Interviewer: The target is an ABM domain-containing protein, or possibly one domain of it: MVVVVSNRIPVAKGSEEEFERRWKNRKWTIASHPGFIRTEVLKPVKADHHIVVTHWQTMKNFEDWTNSDAFMQSHANSPPREAYSGPSKLEIHEIIAER

The starting design is a minibinder of 79 residues: SGTPAEYNAMEERFKKLPDAELRRIIVKHKAEDARLEALLAEAVAAGGPDTPRSKDLQRQIEHVSMVLVLARAAKYPPQ

Structure prediction before any mutation:
């Protein structure tokens, strides 16, 4: 079952441009992982968070990605804590309808 | 296996834990995953993947995997 993984990231005031720059320039090692479908990075229009969304063919595919060295390495260069106004929140959904 | 509310509470708790405790949780649950995978392989060989035993082991593995996802996400800040 296709799963949608949403990482809701509270970017601190004044850090938005740098956050967006990092994601626009990101090396996408995730894209070669088995079962990866796509990702979107969402800027708030009326919201408190940016959102990094990834789509996976199965929950197992996503779980395996979190176990990979590539996952750990992609987080090794995280911005300083000051870039965030609080902790991120991970949400995982199954698609029940789509067109 | 947990409910969405139970996993949300686990995420909140893990985000407050020190790095050493998150490491301990990850090591423990990787070992448990290996143990459950071995048991599942035996159960599948004995009766196939669709028996109550095999399905219960799959559910337990899914729970352990979610604990690992949440612990790793807490230990390695947002991507």
């Amino acid at each position: 079952m296709v799963v949608v993984v949403s990482n809701r990231i509270p970017v601190a005031k004044g850090s938005e441009e740098e956050f967006e720059r990092r994601w626009k320039n990101r090396k996408w090692t995730i894209a070669s992982h088995p079962g990866f479908i796509r990702t979107e990075v969402l800027k708030p229009v009326k919201a408190d968070h940016h959102i990094v969304v990834t789509h996976w063919q199965t929950m197992k595919n996503f779980e395996d990605w979190t176990n990979s060295d590539a996952f750990m390495q992609s987080h090794a260069n995280s911005p300083p804590r000051e870039a965030y106004s609080g902790p991120s929140k991970l949400e995982i959904h199954e698609i029940i309808a789509e067109r | 296996s947990g409910t969405p509310a139970e996993y949300n509470a686990m995420e909140e708790r893990f985000k407050k834990l020190p790095d050493a405790e998150l490491r301990r949780i990850i090591v423990k649950h990787k070992a448990e995953d290996a143990r459950l995978e071995a048991l599942l392989a035996e159960a599948v060989a004995a009766g196939g993947p669709d028996t109550p035993r095999s399905k219960d082991l799959q559910r337990q593995i899914e729970h352990v995997s979610m604990v690992l996802v949440l612990a790793r996400a807490a230990k390695y800040p947002p991507q």

How does it sit on the target?

Designer: Every structure and outcome here is computed, with binding judged by a predicted score for the interface and never measured. The binder's third helix lies against a helical part of the target. Binder S65 touches target E63, V69 meets F62 and E63, R72 reaches T66 and N67, and Y76 rests on F71, M72 and H75. Binder M66 adds nonpolar contact with target M59 and I92.

From the first helix, binder E11 and K15 hydrogen-bond to the target backbone at L90 and S88, and E11 forms a salt bridge with target K89. The binder's tail also makes contact, through P78 and Q79. Each round is compared with the template, meaning the best design so far.

Interviewer: The opening mutation is N8W, in the first helix, where the asparagine only grazes target K89. What happens?

Designer: Predicted affinity is lower. The tryptophan lies against target K89 and E91, but binder E11 loses its salt bridge to K89, and Q79 loses a backbone hydrogen bond to target W23. A bulky ring may be a poor match for this charged patch. The starting design remains the template.

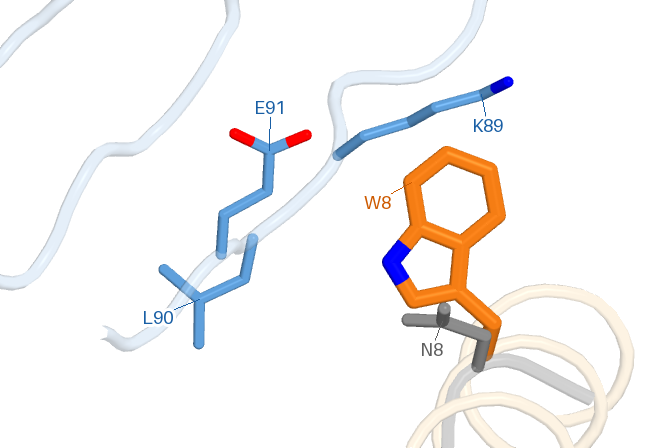
N8W near target K89, L90 and E91, with the old side chain in gray, the new one in orange and target residues in blue. Throughout, dashed lines are the polar contacts of just the one model drawn; the text counts only contacts that most of the models share.

Interviewer: On the same helix, binder K15 hydrogen-bonds to the backbone of target S88. What about K15P?

Designer: It is predicted to bind worse, and the model cannot place it on the target with confidence. Proline lacks the backbone NH that a helix uses for hydrogen bonding, so it plausibly distorts this part of the binder.

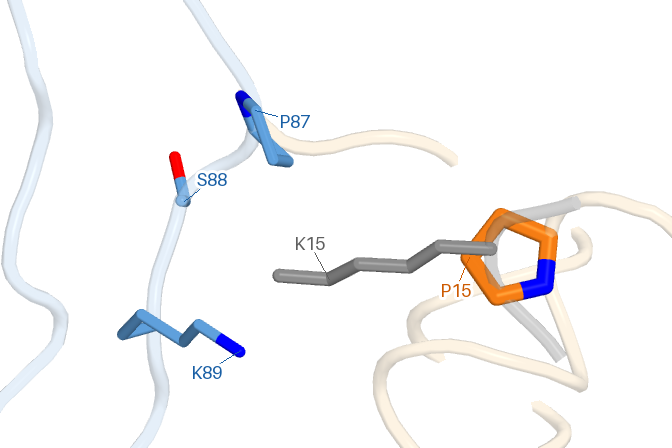
K15P beside target P87, S88 and K89.

Interviewer: R72, in the third helix, touches target T66 and N67 and hydrogen-bonds to N67. How does R72N compare?

Designer: The score is about the same, so arginine stays. Asparagine keeps a hydrogen bond to target N67 and adds one to the backbone of T66. A short, neutral amide seems able to serve these polar partners about as well.

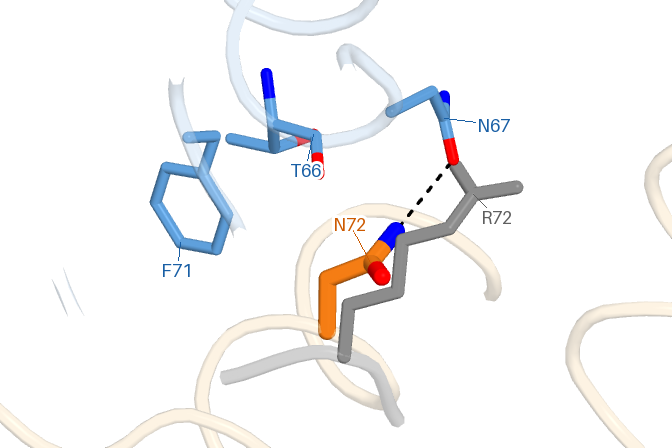
R72N with target T66, N67 and F71.

Interviewer: Earlier in that helix, binder S65 rests against target E63. What does S65R do?

Designer: Predicted affinity is higher, and this becomes the template. Arginine still touches target E63, and a positive charge beside that glutamate may be favorable, although no salt bridge appears between them. Elsewhere, binder K15 gains a hydrogen bond to target S88 and Q79 meets target S74, while E11 loses its salt bridge. The cause of the gain is therefore uncertain.

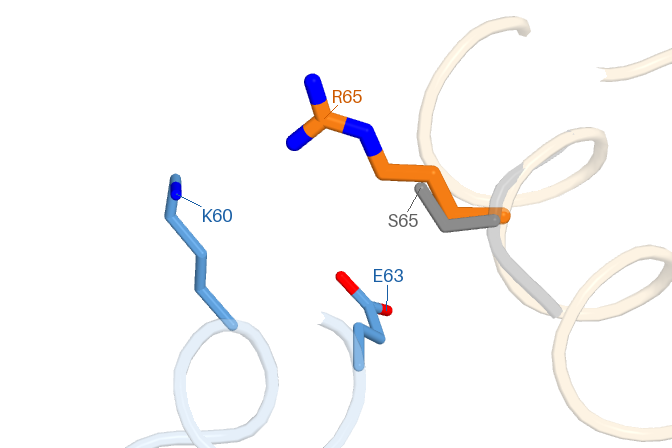
S65R alongside target K60 and E63.

Interviewer: With R65 in place, the next round is P77F. That proline, in the tail loop, has only glancing contact with target H75 and S78.

Designer: This design is superior by the score and is carried forward. The phenylalanine settles against target F71 and S74, while binder P78 loses its contacts with target I9 and S88, and Q79 its backbone bond to W23. The ring may contribute, but removing proline could also simply let the tail rearrange.

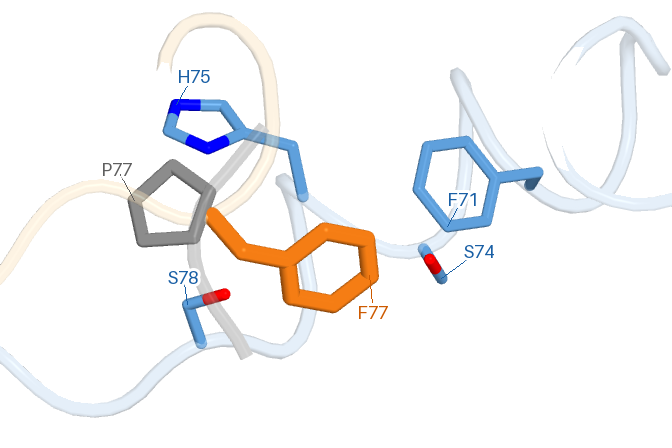
P77F among target F71, S74, H75 and S78.

Interviewer: In the first helix, E11 touches target K89 and L90 and hydrogen-bonds to the L90 backbone. How does E11L fare?

Designer: Predicted affinity is much lower, and no reliable bound arrangement emerges. Leucine's side chain cannot form hydrogen bonds, so the likely explanation is that the glutamate anchors this helix to the target's strand. The template keeps E11.

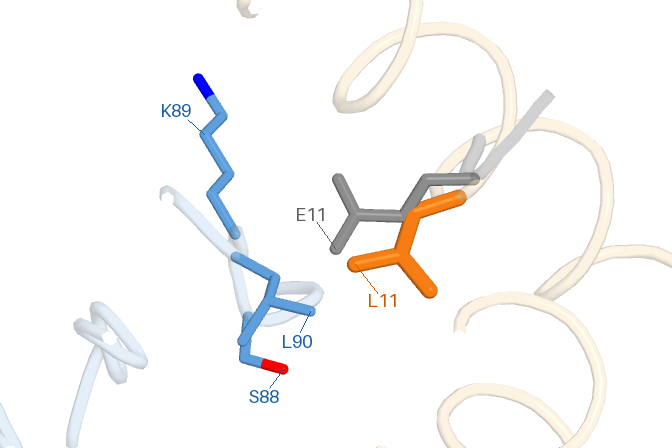
E11L next to target S88, K89 and L90.

Interviewer: What about R72Y, replacing the arginine that contacts target T66 and N67?

Designer: The tyrosine version is predicted to bind worse. It touches both residues and still hydrogen-bonds to N67, so the local contacts don't explain the drop. A rigid ring might shift the fit: binder E11 loses its packing against target L90 and F77 leaves target S74, although E11 regains its salt bridge and binder K30 bonds to N67.

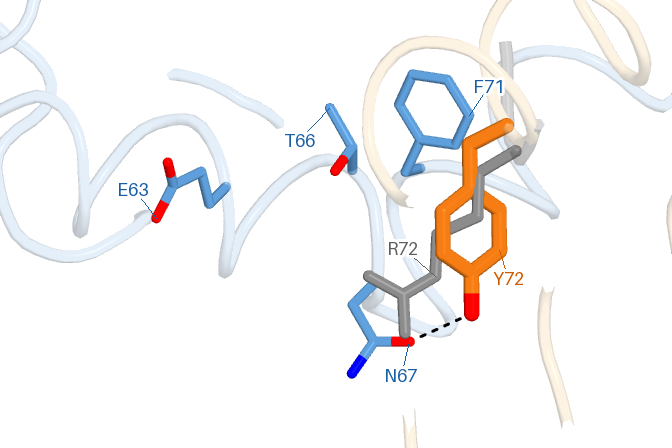
R72Y with target E63, T66, N67 and F71.

Interviewer: Its neighbor in the third helix, A73, just brushes target F71. What comes of A73F?

Designer: It is predicted to bind better. The new ring nestles against target F62, F71 and L90, and probably fills a hydrophobic space that alanine leaves mostly empty. That appears to outweigh the loss of a backbone hydrogen bond from binder Y76 to target H75. The template now carries S65R+A73F+P77F.

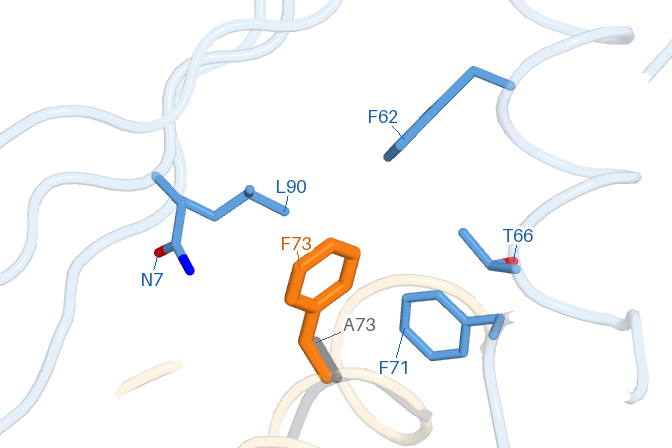
A73F surrounded by target N7, F62, T66, F71 and L90.

Interviewer: One helical turn back, binder V69 sits against target F62 and E63. What is the result of V69S?

Designer: By the score, it is far inferior. Serine touches and hydrogen-bonds to target T66, but no longer packs against F62 or E63. Binder R72 also trades its bond with target N67 for bonds to the backbone of T66 and S68. The new polar contacts apparently cannot make up for valine's nonpolar fit against F62.

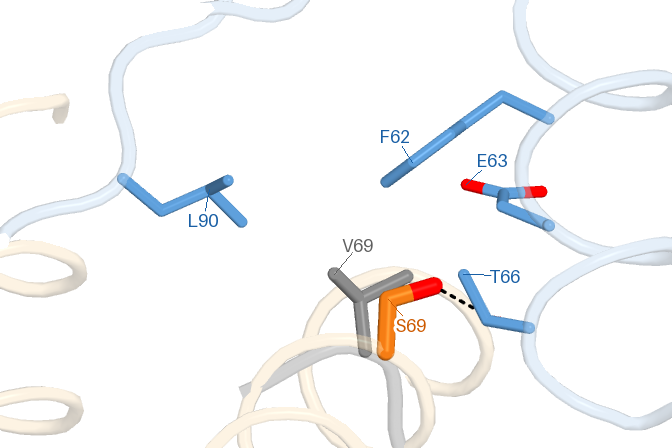
V69S near target F62, E63, T66 and L90.

Interviewer: And V69L, which puts a larger nonpolar residue where valine meets target F62 and E63?

Designer: Predicted affinity is lower here too, though the fall is smaller than with serine. Leucine keeps target F62 and reaches T66 and I92, while giving up E63. Being hydrophobic is evidently insufficient, and the space may suit valine's compact, branched shape.

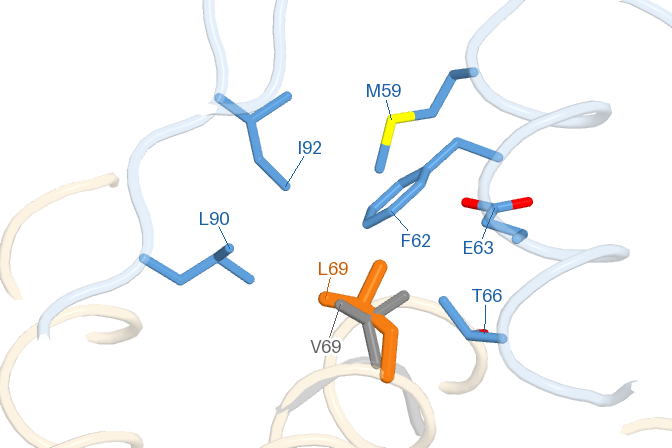
V69L among target M59, F62, E63, T66, L90 and I92.

Interviewer: R72E reverses the charge of the binder residue that hydrogen-bonds to target N67. How does that turn out?

Designer: It comes out inferior by the score. Glutamate only skims target T66, N67, F71 and M72, and the hydrogen bond disappears. Unlike arginine and asparagine, its side chain cannot normally donate one, which may matter here, though tyrosine shows that keeping the bond is not enough.

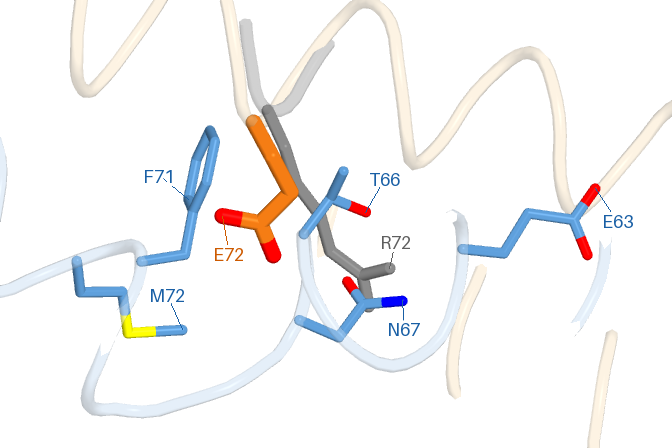
R72E beside target E63, T66, N67, F71 and M72.

Interviewer: Binder E62, in the third helix, has no lasting contact with the target. What does E62A change?

Designer: Predicted affinity is essentially unchanged. Alanine makes no consistent contact either, as fits a position outside the interface. The template retains the glutamate.

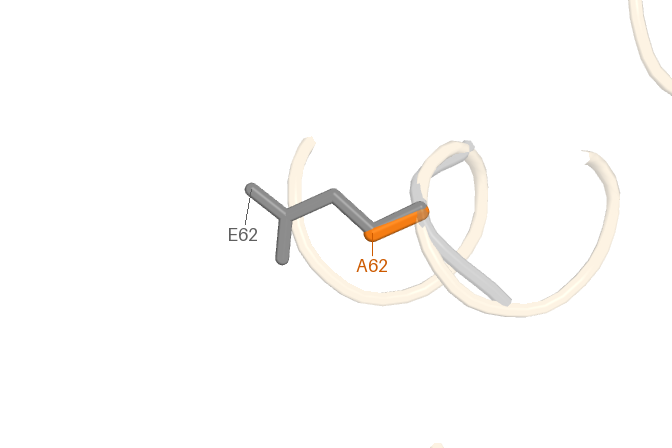
E62A on the binder, with no target residue close enough to be drawn.

Interviewer: Binder F73 lies against target F62, F71 and L90. What happens with F73H?

Designer: That mutation is predicted to bind worse. Histidine hydrogen-bonds to target N7 and touches S88, K89 and L90, but loses both target phenylalanines. Binder F77 also moves from target F71 and S74 to H75. The smaller, more polar ring seems to find other partners and leave the hydrophobic space poorly filled.

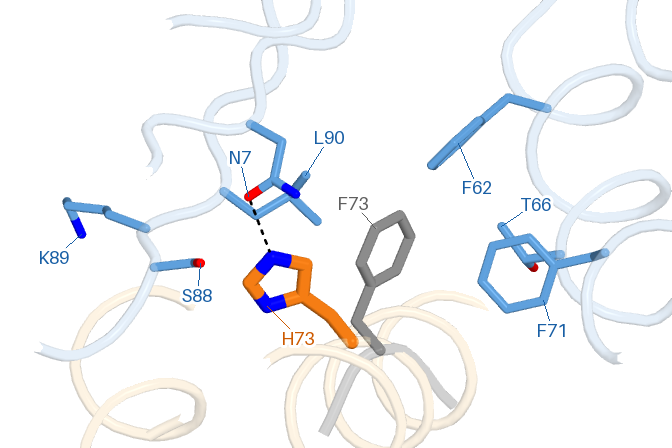
F73H with target N7, F62, F71, S88, K89 and L90.

Interviewer: In the tail, F77 contacts target F71 and S74. How does F77N do?

Designer: It scores about level with the template, which keeps F77. Asparagine makes only faint contact with target N7 and S88, so the ring is dispensable in this design. Perhaps the earlier gain comes from removing proline, or perhaps binder F73 now covers target F71 well enough. These rounds cannot separate the two ideas.

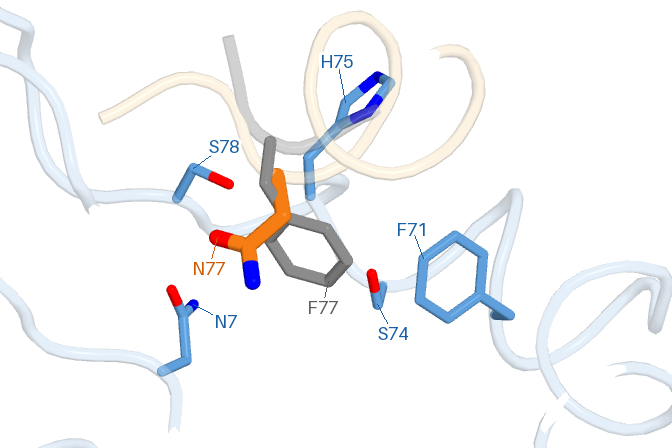
F77N near target N7, F71, S74, H75 and S78.

Interviewer: F73Y adds a hydroxyl to the ring that meets target F62, F71 and L90. What is the effect?

Designer: There is little difference in predicted affinity, and phenylalanine stays. Tyrosine preserves all three contacts. This suggests that the large aromatic ring is what counts, and that the hydroxyl is accommodated without a clear benefit.

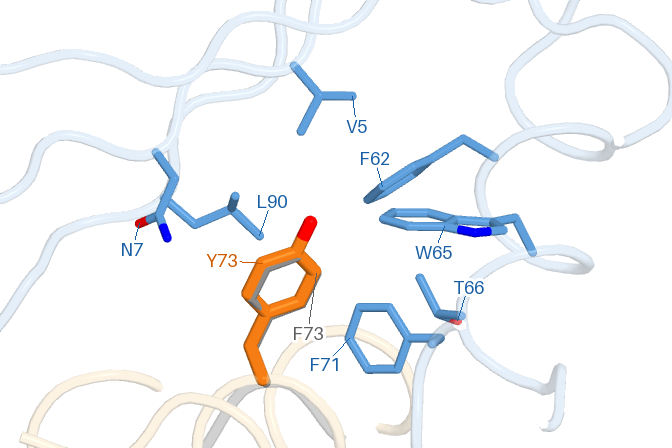
F73Y amid target V5, N7, F62, W65, F71 and L90.

Interviewer: V69M brings a long, flexible side chain to valine's place against target F62 and E63. Where does that land?

Designer: It is predicted to bind far worse. Yet methionine keeps both contacts and adds target I92, and binder R65 even gains a salt bridge to target E63. The contacts alone don't account for the loss. Taken with serine and leucine, it suggests a tight size and shape requirement that valine meets best.

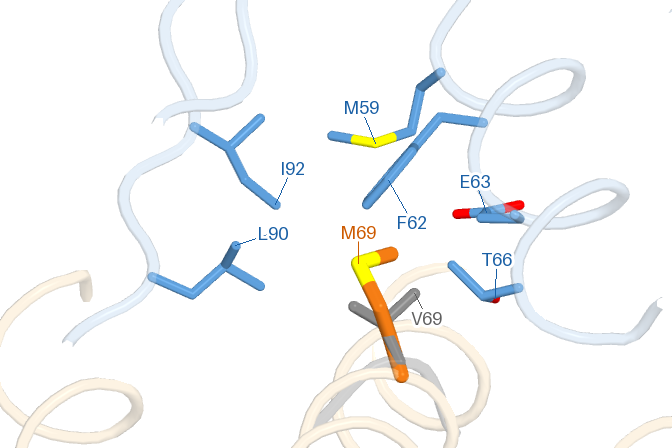
V69M with target M59, F62, E63, T66, L90 and I92.

Interviewer: What about F73D, at the ring that sits against target F62, F71 and L90?

Designer: With aspartate, predicted affinity is lower. It scarcely reaches target F71 and L90, and loses F62 altogether. A short, charged side chain probably leaves the space unfilled and is costly to place among nonpolar groups.

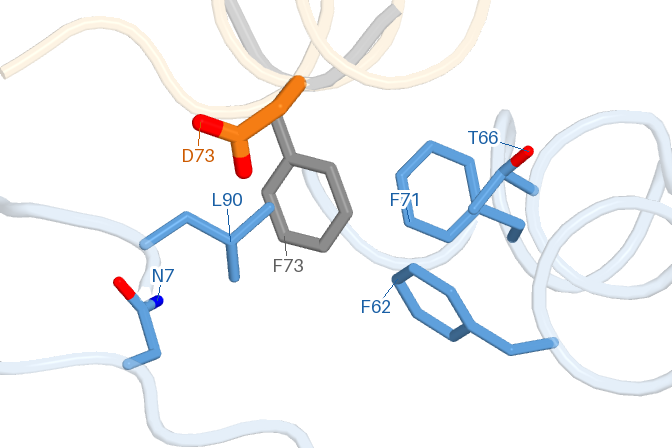
F73D near target N7, F62, T66, F71 and L90.

Interviewer: The binder's terminal residue, Q79, lies on target Y84 and G86 in this template. What does Q79M bring?

Designer: The score hardly moves, so the mutation is not carried forward. Methionine keeps both contacts, adds target R81, and hydrogen-bonds through its backbone to target S88. A chain end is often mobile, which may explain why the extra contacts count for so little.

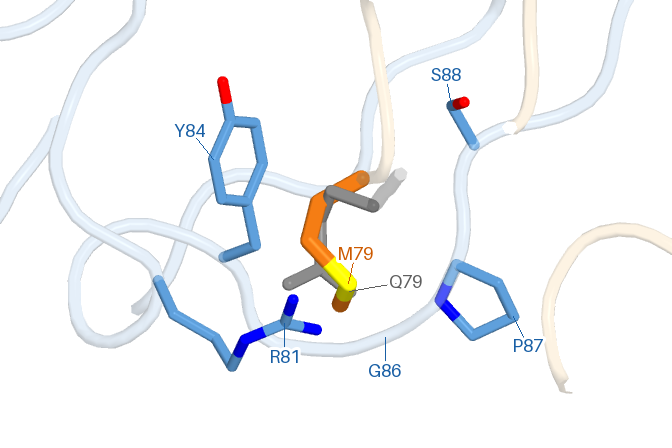
Q79M beside target R81, Y84, G86, P87 and S88.

Interviewer: K15N changes the first-helix lysine that hydrogen-bonds to the backbone of target S88. How does it compare?

Designer: It is predicted to bind about as well as the template, which stays as it is. Asparagine gives up that bond and rests on target P87, while binder E11 regains its salt bridge to target K89 and R72 touches target F71. The lysine's bond thus seems replaceable, supporting the idea that proline's problem is its effect on the helix.

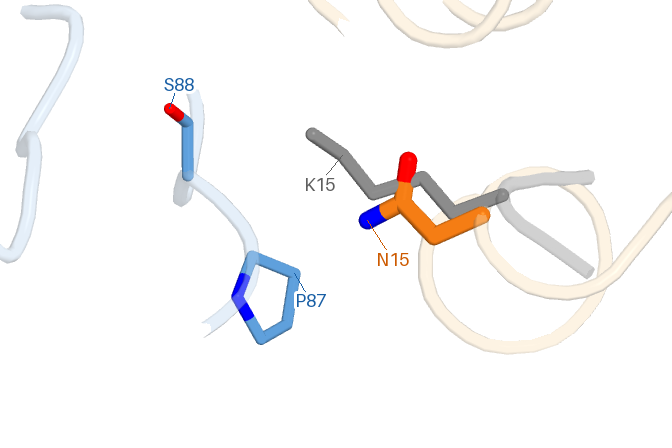
K15N next to target P87 and S88.

Interviewer: Which design is the best overall?

Designer: The one carrying S65R+A73F+P77F. Its predicted affinity is much higher than that of the starting design, and its interface is modelled with confidence. Its sequence is: SGTPAEYNAMEERFKKLPDAELRRIIVKHKAEDARLEALLAEAVAAGGPDTPRSKDLQRQIEHVRMVLVLARFAKYFPQ

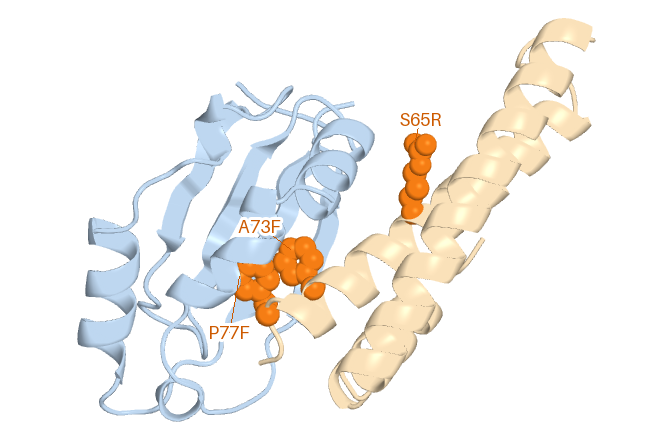
The whole final complex, with the target in pale blue, the binder in pale orange and the side chains that differ from the start as orange spheres.

Interviewer: So what does this target want from a binder?

Designer: The predictions favor a closely fitted hydrophobic center with polar contacts around it. Binder position 69 suits valine against target F62, and position 73 suits phenylalanine or tyrosine against target F62, F71 and L90. Glutamate at binder position 11 appears to anchor the first helix to the backbone of target L90, while its salt bridge to K89 comes and goes without tracking the outcome.

Around that center, arginine is favored over serine at binder position 65, beside target E63. Arginine or asparagine serves at position 72, hydrogen-bonding to target N67. Binder M66 on target I92 and Y76 on target F71, M72 and H75 remain part of the interface, though no round tests them. Binder positions 15, 62, 77 and 79 each tolerate an alternative side chain.

On the binder, the predictions argue against tryptophan at 8, leucine at 11, proline at 15, serine or longer nonpolar residues at 69, tyrosine or glutamate at 72, and histidine or aspartate at 73. They also favor replacing the proline at 77. Extra contacts alone are a poor guide, since the predictions seem to reward side chains that match the size and polarity of the target surface beneath them.